Ranking nanobody variants against lumazine synthase

The starting design is a nanobody with this sequence: QLQLVESGGGLVQAGGSMRLSCAASRNISLLSVGWHRQAPGKQRELVAKILSKYIDYADSVKGRFTISRDNTKNTVYLQMNSLKVEDTAVYYCAAYFASTGAEYWGQGTQVTVSS

Its target is 6,7-dimethyl-8-ribityllumazine synthase from Pseudomonadota: MKENERFVPWGRAPVIALGDVSVAKGEITMTPTRYAFVKANWHSEIVSRALDGFCELIPQAQVDVFNVPGAFEMPLLARDLAASGRYGAVACAALVVDGGIYRHDFVAQSVVDGLMRAGMDTGVPVLSVSLTPHHFQETEHHMAIYRDHFVTKGREAAQAALMIGKTRAALAA

Computed backbone of the complex, before any changes:
Amino acid sequence: MKENERFVPWGRAPVIALGDVSVAKGEITMTPTRYAFVKANWHSEIVSRALDGFCELIPQAQVDVFNVPGAFEMPLLARDLAASGRYGAVACAALVVDGGIYRHDFVAQSVVDGLMRAGMDTGVPVLSVSLTPHHFQETEHHMAIYRDHFVTKGREAAQAALMIGKTRAALAA
Amino acid sequence: QLQLVESGGGLVQAGGSMRLSCAASRNISLLSVGWHRQAPGKQRELVAKILSKYIDYADSVKGRFTISRDNTKNTVYLQMNSLKVEDTAVYYCAAYFASTGAEYWGQGTQVTVSS
């Protein structure tokens, strides 16, 4: 065992001495919240900058990073990571551009819809850090602009993860 | 705070059945809830957990144990069938809220399976 469905168990019980368990009655233990960050490998120089931005607000030690080939592979993995119960949020980053045959806005919409479904189906926040520029060109100018932009979007995703976590904690109270 | 209270444990003969209940003091629909067990001299291990519609079982109990949840009663159940002596342990109800990292534990209920 240790496949994806069983490999990522939620929470670890504290080690409890046998004689003390009955006195512990309903104790609360706190572990740092963990986050999953899924990033597509397509245009990874730009997309990886979103992880950098994310980690400006959420310590890297609390983040598990997962790579997928492209944006289409993100929704199913996000659903599986969310369903594991291990993560307070799952952030997913990709740069979706026009590849000539398929329109990038259709691809981006399909991915965003899939990520939304993953969150709704699991009850775990799934956050999109996907960018679909209208006129992206593989020039150094565009590459530099989007590298910086993805840092900002990554930070914004971390801000959203923290804020939604507070809101959900209040609802669970 | 959230409190979890287990009930239903006790002594049962091998091959028998038993149902554990975990009553929560408030709504647990946003939490991952499950059962862990600790046999004497062993580490606590996950037995079963449920988050939304997603359920996971330890390999050692698949096909014999069933976890279920009744959100209208804030209660989670563990139906244990075909019990073995090896299932003897203290069973703990636990809830985990990944958004904050909070873990909530009940006080445990003893299950003893006699041969």

All structures and binding effects described here are computed predictions, and none has been measured. Residues are numbered sequentially along each chain, not by an antibody scheme.

The binder's CDR3 loop runs alongside a target strand, with Gly101 to Tyr104 facing target residues Thr31 to Ile28. Just before this stretch, Phe97, Ser99 and Thr100 meet the target helix bearing Arg168 and Ala169. CDR2 lies against a helical patch around target Ala83 and Asp121, and several binder side chains gather at target Trp10. Each round makes replacements in the parent sequence, meaning the best design so far.

1. G101R/E103R ranks lower than the starting design. In the parent sequence, Gly101 and Glu103 form backbone hydrogen bonds with target Thr31 and Thr29, whereas the variant cannot be placed reliably. Long, positively charged side chains may disturb this strand pairing, though the effects of the two replacements cannot be separated.

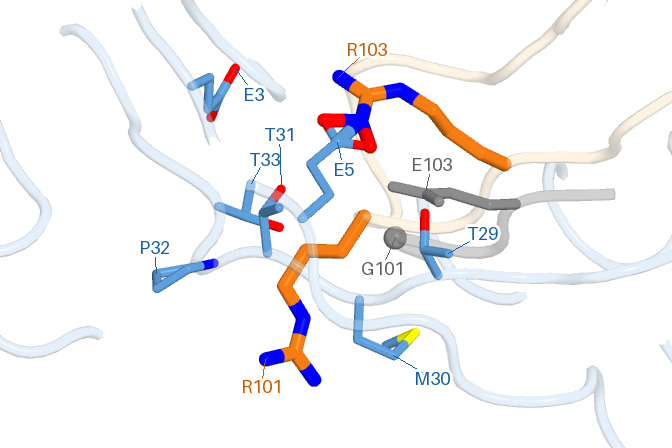
G101R/E103R near target Thr29, Met30 and Thr31, with old side chains gray, new ones orange and target residues blue. Only one of the repeated predictions is pictured each time, with dashes for its possible hydrogen bonds; some don't hold up in repeat predictions, and the text doesn't count them.

2. With Y96F/S99E, predicted binding is reduced. Binder Tyr96 originally rests against target Trp10 and Gly85, while Ser99 hydrogen-bonds to target Arg168 and, through its backbone, to Thr33. Glutamate might seem a natural partner for arginine, but it is longer than serine and may not fit. No dependable pose emerges to settle the question.

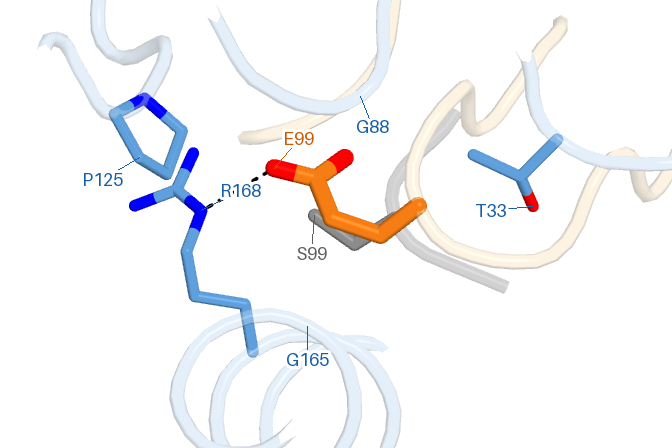
S99E with target Thr33, Gly165 and Arg168.

3. Predicted affinity decreases with S52G. Ser52 in CDR2 hydrogen-bonds to the backbone of target Asp121. Glycine has no hydroxyl and makes a loop more flexible, and either change could explain why the variant's position on the target becomes uncertain.

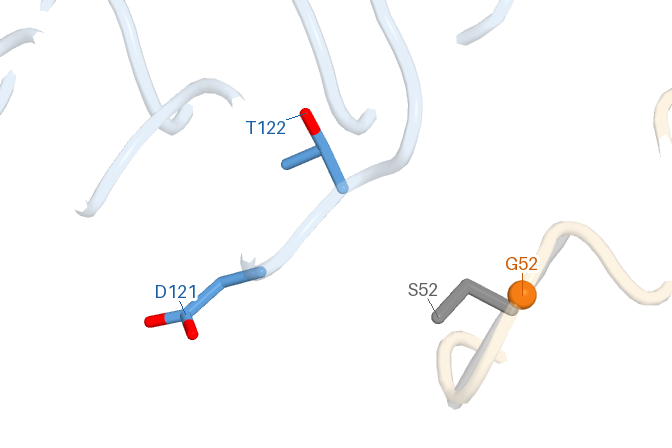
S52G beside target Asp121 and Thr122.

4. K49V/A98W ranks lower. In the parent sequence, Lys49 touches target Trp10 and hydrogen-bonds to the Ser84 backbone, and Ala98 sits against target Tyr87. A valine side chain cannot make that bond, and tryptophan may be too large for the alanine's place. Both explanations are inferences, since the variant has no reliable pose.

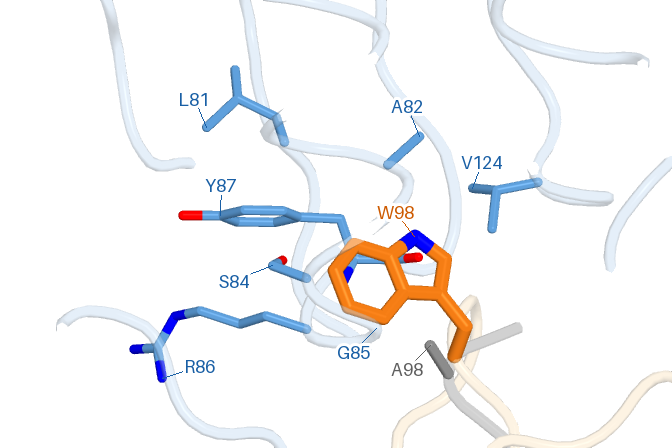
A98W, laid onto the earlier design's pose, near target Gly85, Arg86 and Tyr87.

5. The modelled interface deteriorates with K49F/E103Q, leaving no well-defined complex. Phenylalanine cannot reproduce the bond from binder Lys49 to target Ser84. Glutamine could in principle keep the hydrogen bonds that Glu103 makes with target Thr29, but it removes a charge. Either replacement may be responsible.

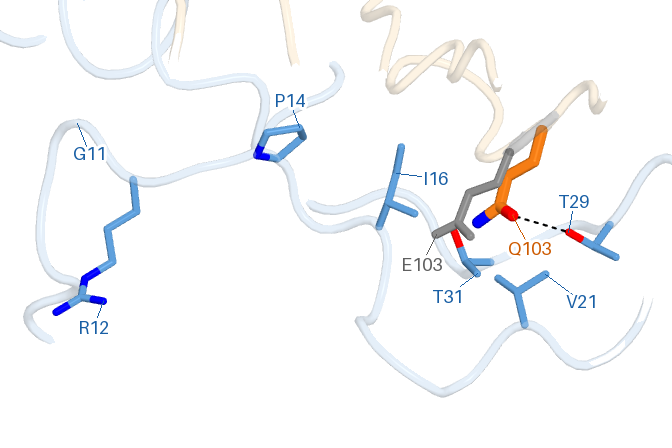
E103Q with target Arg12, Thr29 and Thr31.

6. G101T reduces predicted binding. The backbone of binder Gly101 pairs with target Thr31, and with threonine there the binder has no convincing placement. Glycine takes little room and allows unusual backbone angles, so a branched side chain probably suits this close approach poorly.

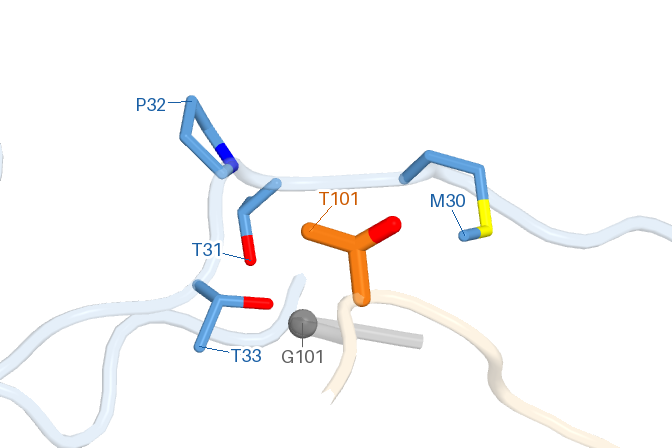
G101T beside target Thr31, Pro32 and Thr33.

7. With T100E, predicted affinity decreases. Binder Thr100 lies against Ala169 on the target helix, but where the glutamate would sit is unresolved. A plausible cost is bringing a charged group, which prefers water, up to the methyl group of an alanine.

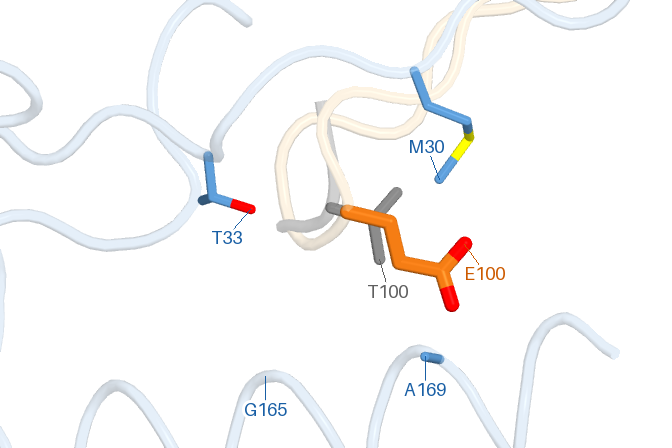
T100E among target Met30, Gly165 and Ala169.

8. Y104V ranks lower. The ring of binder Tyr104 covers target Ile28 at one end of the paired strand. Valine is hydrophobic but much shorter, and the variant lacks a trustworthy pose, which suggests that reach or a broad surface matters here.

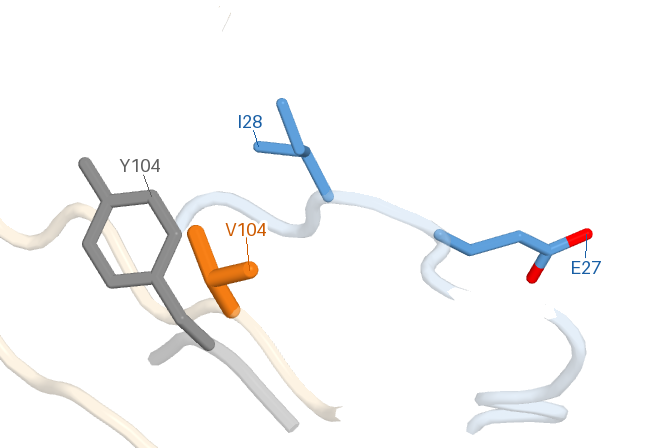
Y104V next to target Glu27 and Ile28.

9. Predicted binding is reduced by D56E/G101V, so the starting design is still the parent sequence. Binder Asp56 has no persistent target contact, while Gly101 bonds to target Thr31. The variant's geometry is uncertain, but valine branches as threonine does in round 6, making G101V the likelier cause.

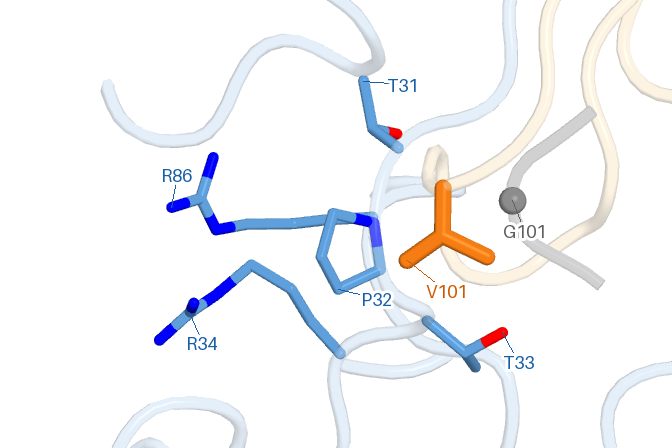
G101V, laid onto the earlier design's pose, near target Thr31, Pro32 and Arg86.

10. T100V ranks higher and is carried forward. Valine touches target Ala169 just as threonine does, with nearly the same shape but a methyl in place of the hydroxyl. Taken with the glutamate of round 7, this suggests that the site prefers a nonpolar side chain, which can be buried without giving up hydrogen bonds to water.

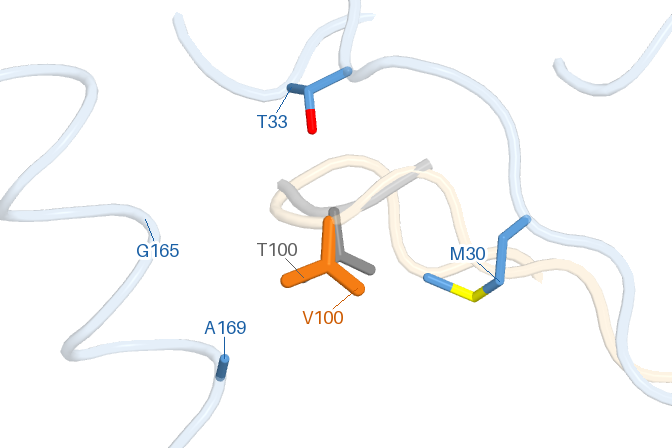
T100V among target Met30, Gly165 and Ala169.

11. The modelled interface improves with Y54W/A94W, and both replacements join Val100 in the parent sequence. Like the tyrosine, binder Trp54 lies against target Arg79, Ala83 and Thr122, while its contact with Asp121 becomes a hydrogen bond to that residue's backbone. Binder Trp94 offers target Trp10 a much larger surface than alanine does, and framework Arg44 gains contact with target Val23. This round alone cannot divide the credit.

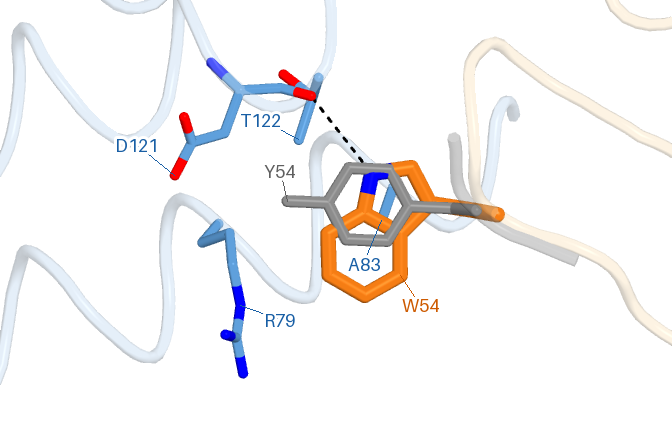
Y54W with target Arg79, Ala83, Asp121 and Thr122.

12. Y96F leaves predicted binding essentially unchanged and is not kept. The ring exchanges its contact with target Trp10 for one with Arg86, and binder Arg44 loses touch with target Val23. The hydroxyl appears dispensable, which points to S99E as the likelier liability in round 2, although the parent sequence has changed since then.

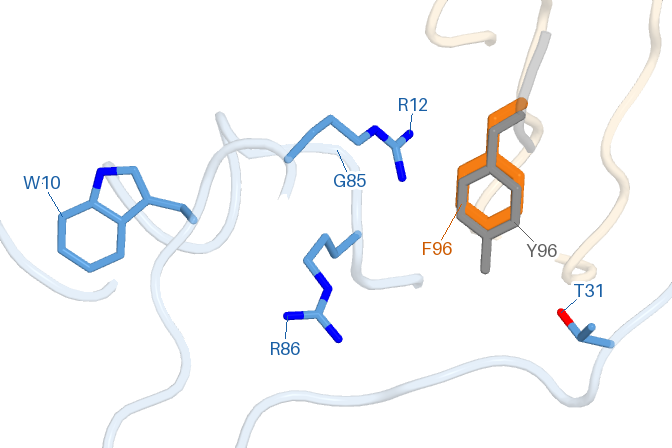
Y96F near target Trp10, Gly85 and Arg86.

13. G101A decreases predicted affinity and is set aside. Alanine keeps the backbone pairing with target Thr31 and also presses against that residue. However, the binder shifts, separating its Arg44 from target Val23 and its Lys49 from target Trp10. Even a methyl group seems enough to disturb the wider fit, consistent with the larger residues tried here.

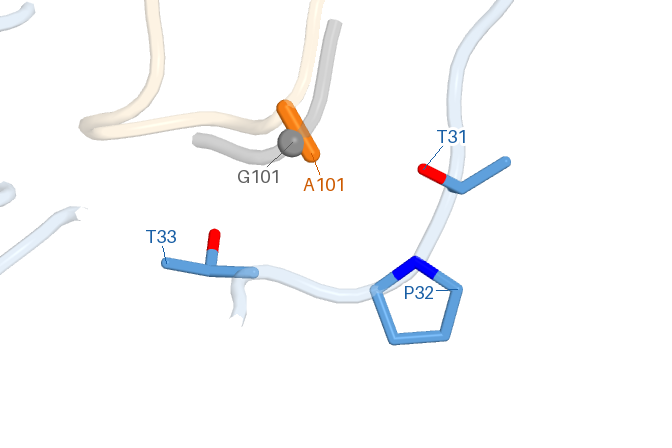
G101A beside target Thr31, Pro32 and Thr33.

14. Predicted binding is improved by W54Y, which gives the new parent sequence. The restored tyrosine keeps the contacts with target Arg79, Ala83 and Thr122 but lacks the tryptophan's hydrogen bond to Asp121, so the contacts do not explain the gain. This design differs from that of round 10 only by A94W, which identifies A94W as the helpful replacement in round 11.

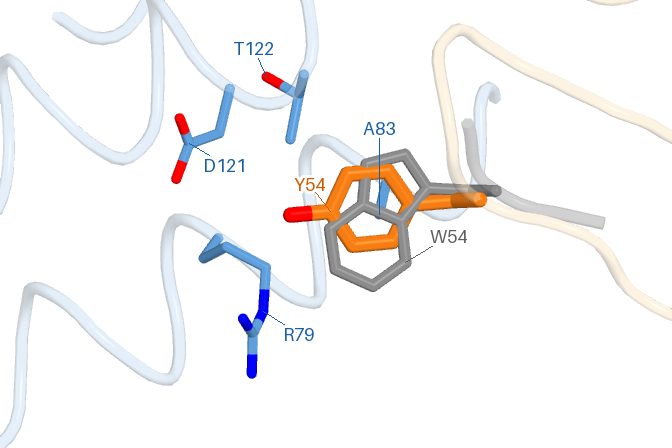
W54Y with target Arg79, Ala83, Asp121 and Thr122.

15. A98L/A102Y ranks far lower. In the parent sequence, Ala98 and Ala102 fit against target Tyr87 and Met30, while the variant has no reliable bound arrangement. Larger side chains probably crowd these sites. That reading agrees with round 4, though neither position is tested alone.

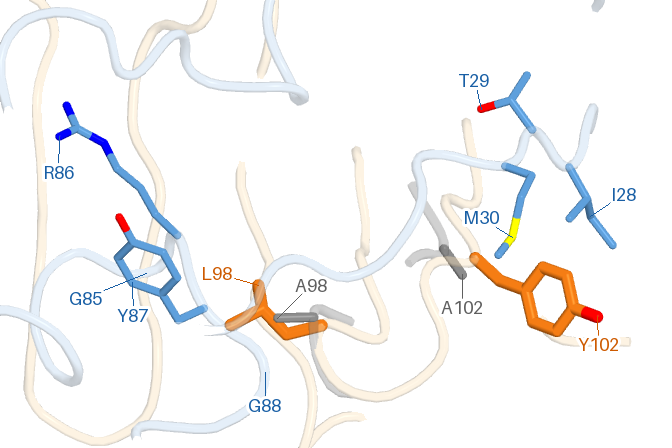
A98L/A102Y near target Met30, Arg86 and Tyr87.

The best design overall is that of round 14, carrying T100V/A94W: QLQLVESGGGLVQAGGSMRLSCAASRNISLLSVGWHRQAPGKQRELVAKILSKYIDYADSVKGRFTISRDNTKNTVYLQMNSLKVEDTAVYYCWAYFASVGAEYWGQGTQVTVSS

It ranks far higher than the starting design, and its interface is predicted with moderate confidence. In this model, binder Trp105 extends the backbone pairing to target Gly26 and Glu27, and Leu30 in CDR1 touches target Arg168. Trp94 shows no steady target contact here, so its benefit cannot be firmly attributed to the Trp10 contact seen in round 11.

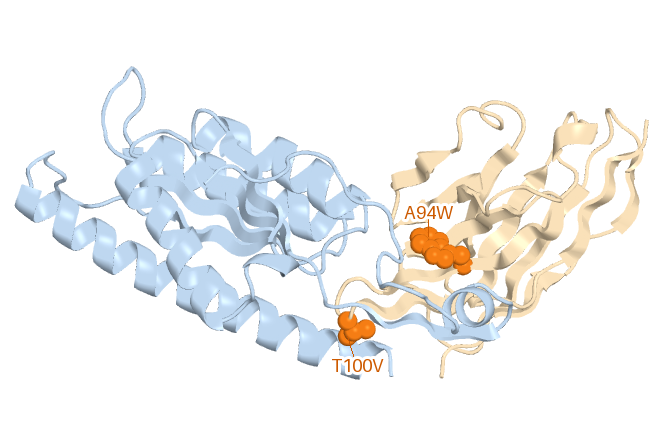
The whole final complex, with the target pale blue, the binder pale orange and the side chains changed by T100V/A94W as orange spheres.

Against this target, the predictions favor a CDR3 that pairs backbone to backbone with the strand containing target Thr29 and Thr31. Within the binder, that goes with glycine at 101, a compact nonpolar valine at 100 facing target Ala169, and an aromatic ring at 104 over target Ile28. Tryptophan is preferred to alanine at 94, and either tyrosine or phenylalanine serves at 96. In CDR2, the models favor Ser52 bonding to the target Asp121 backbone, and tyrosine over tryptophan at 54.

The changes to avoid are adding a side chain at 101, placing a negative charge at 100, and trimming Ser52 or Tyr104. On the weaker evidence of paired replacements, the predictions also favor keeping the binder's small Ala98 and Ala102 and its hydrogen-bonding Lys49, Ser99 and Glu103.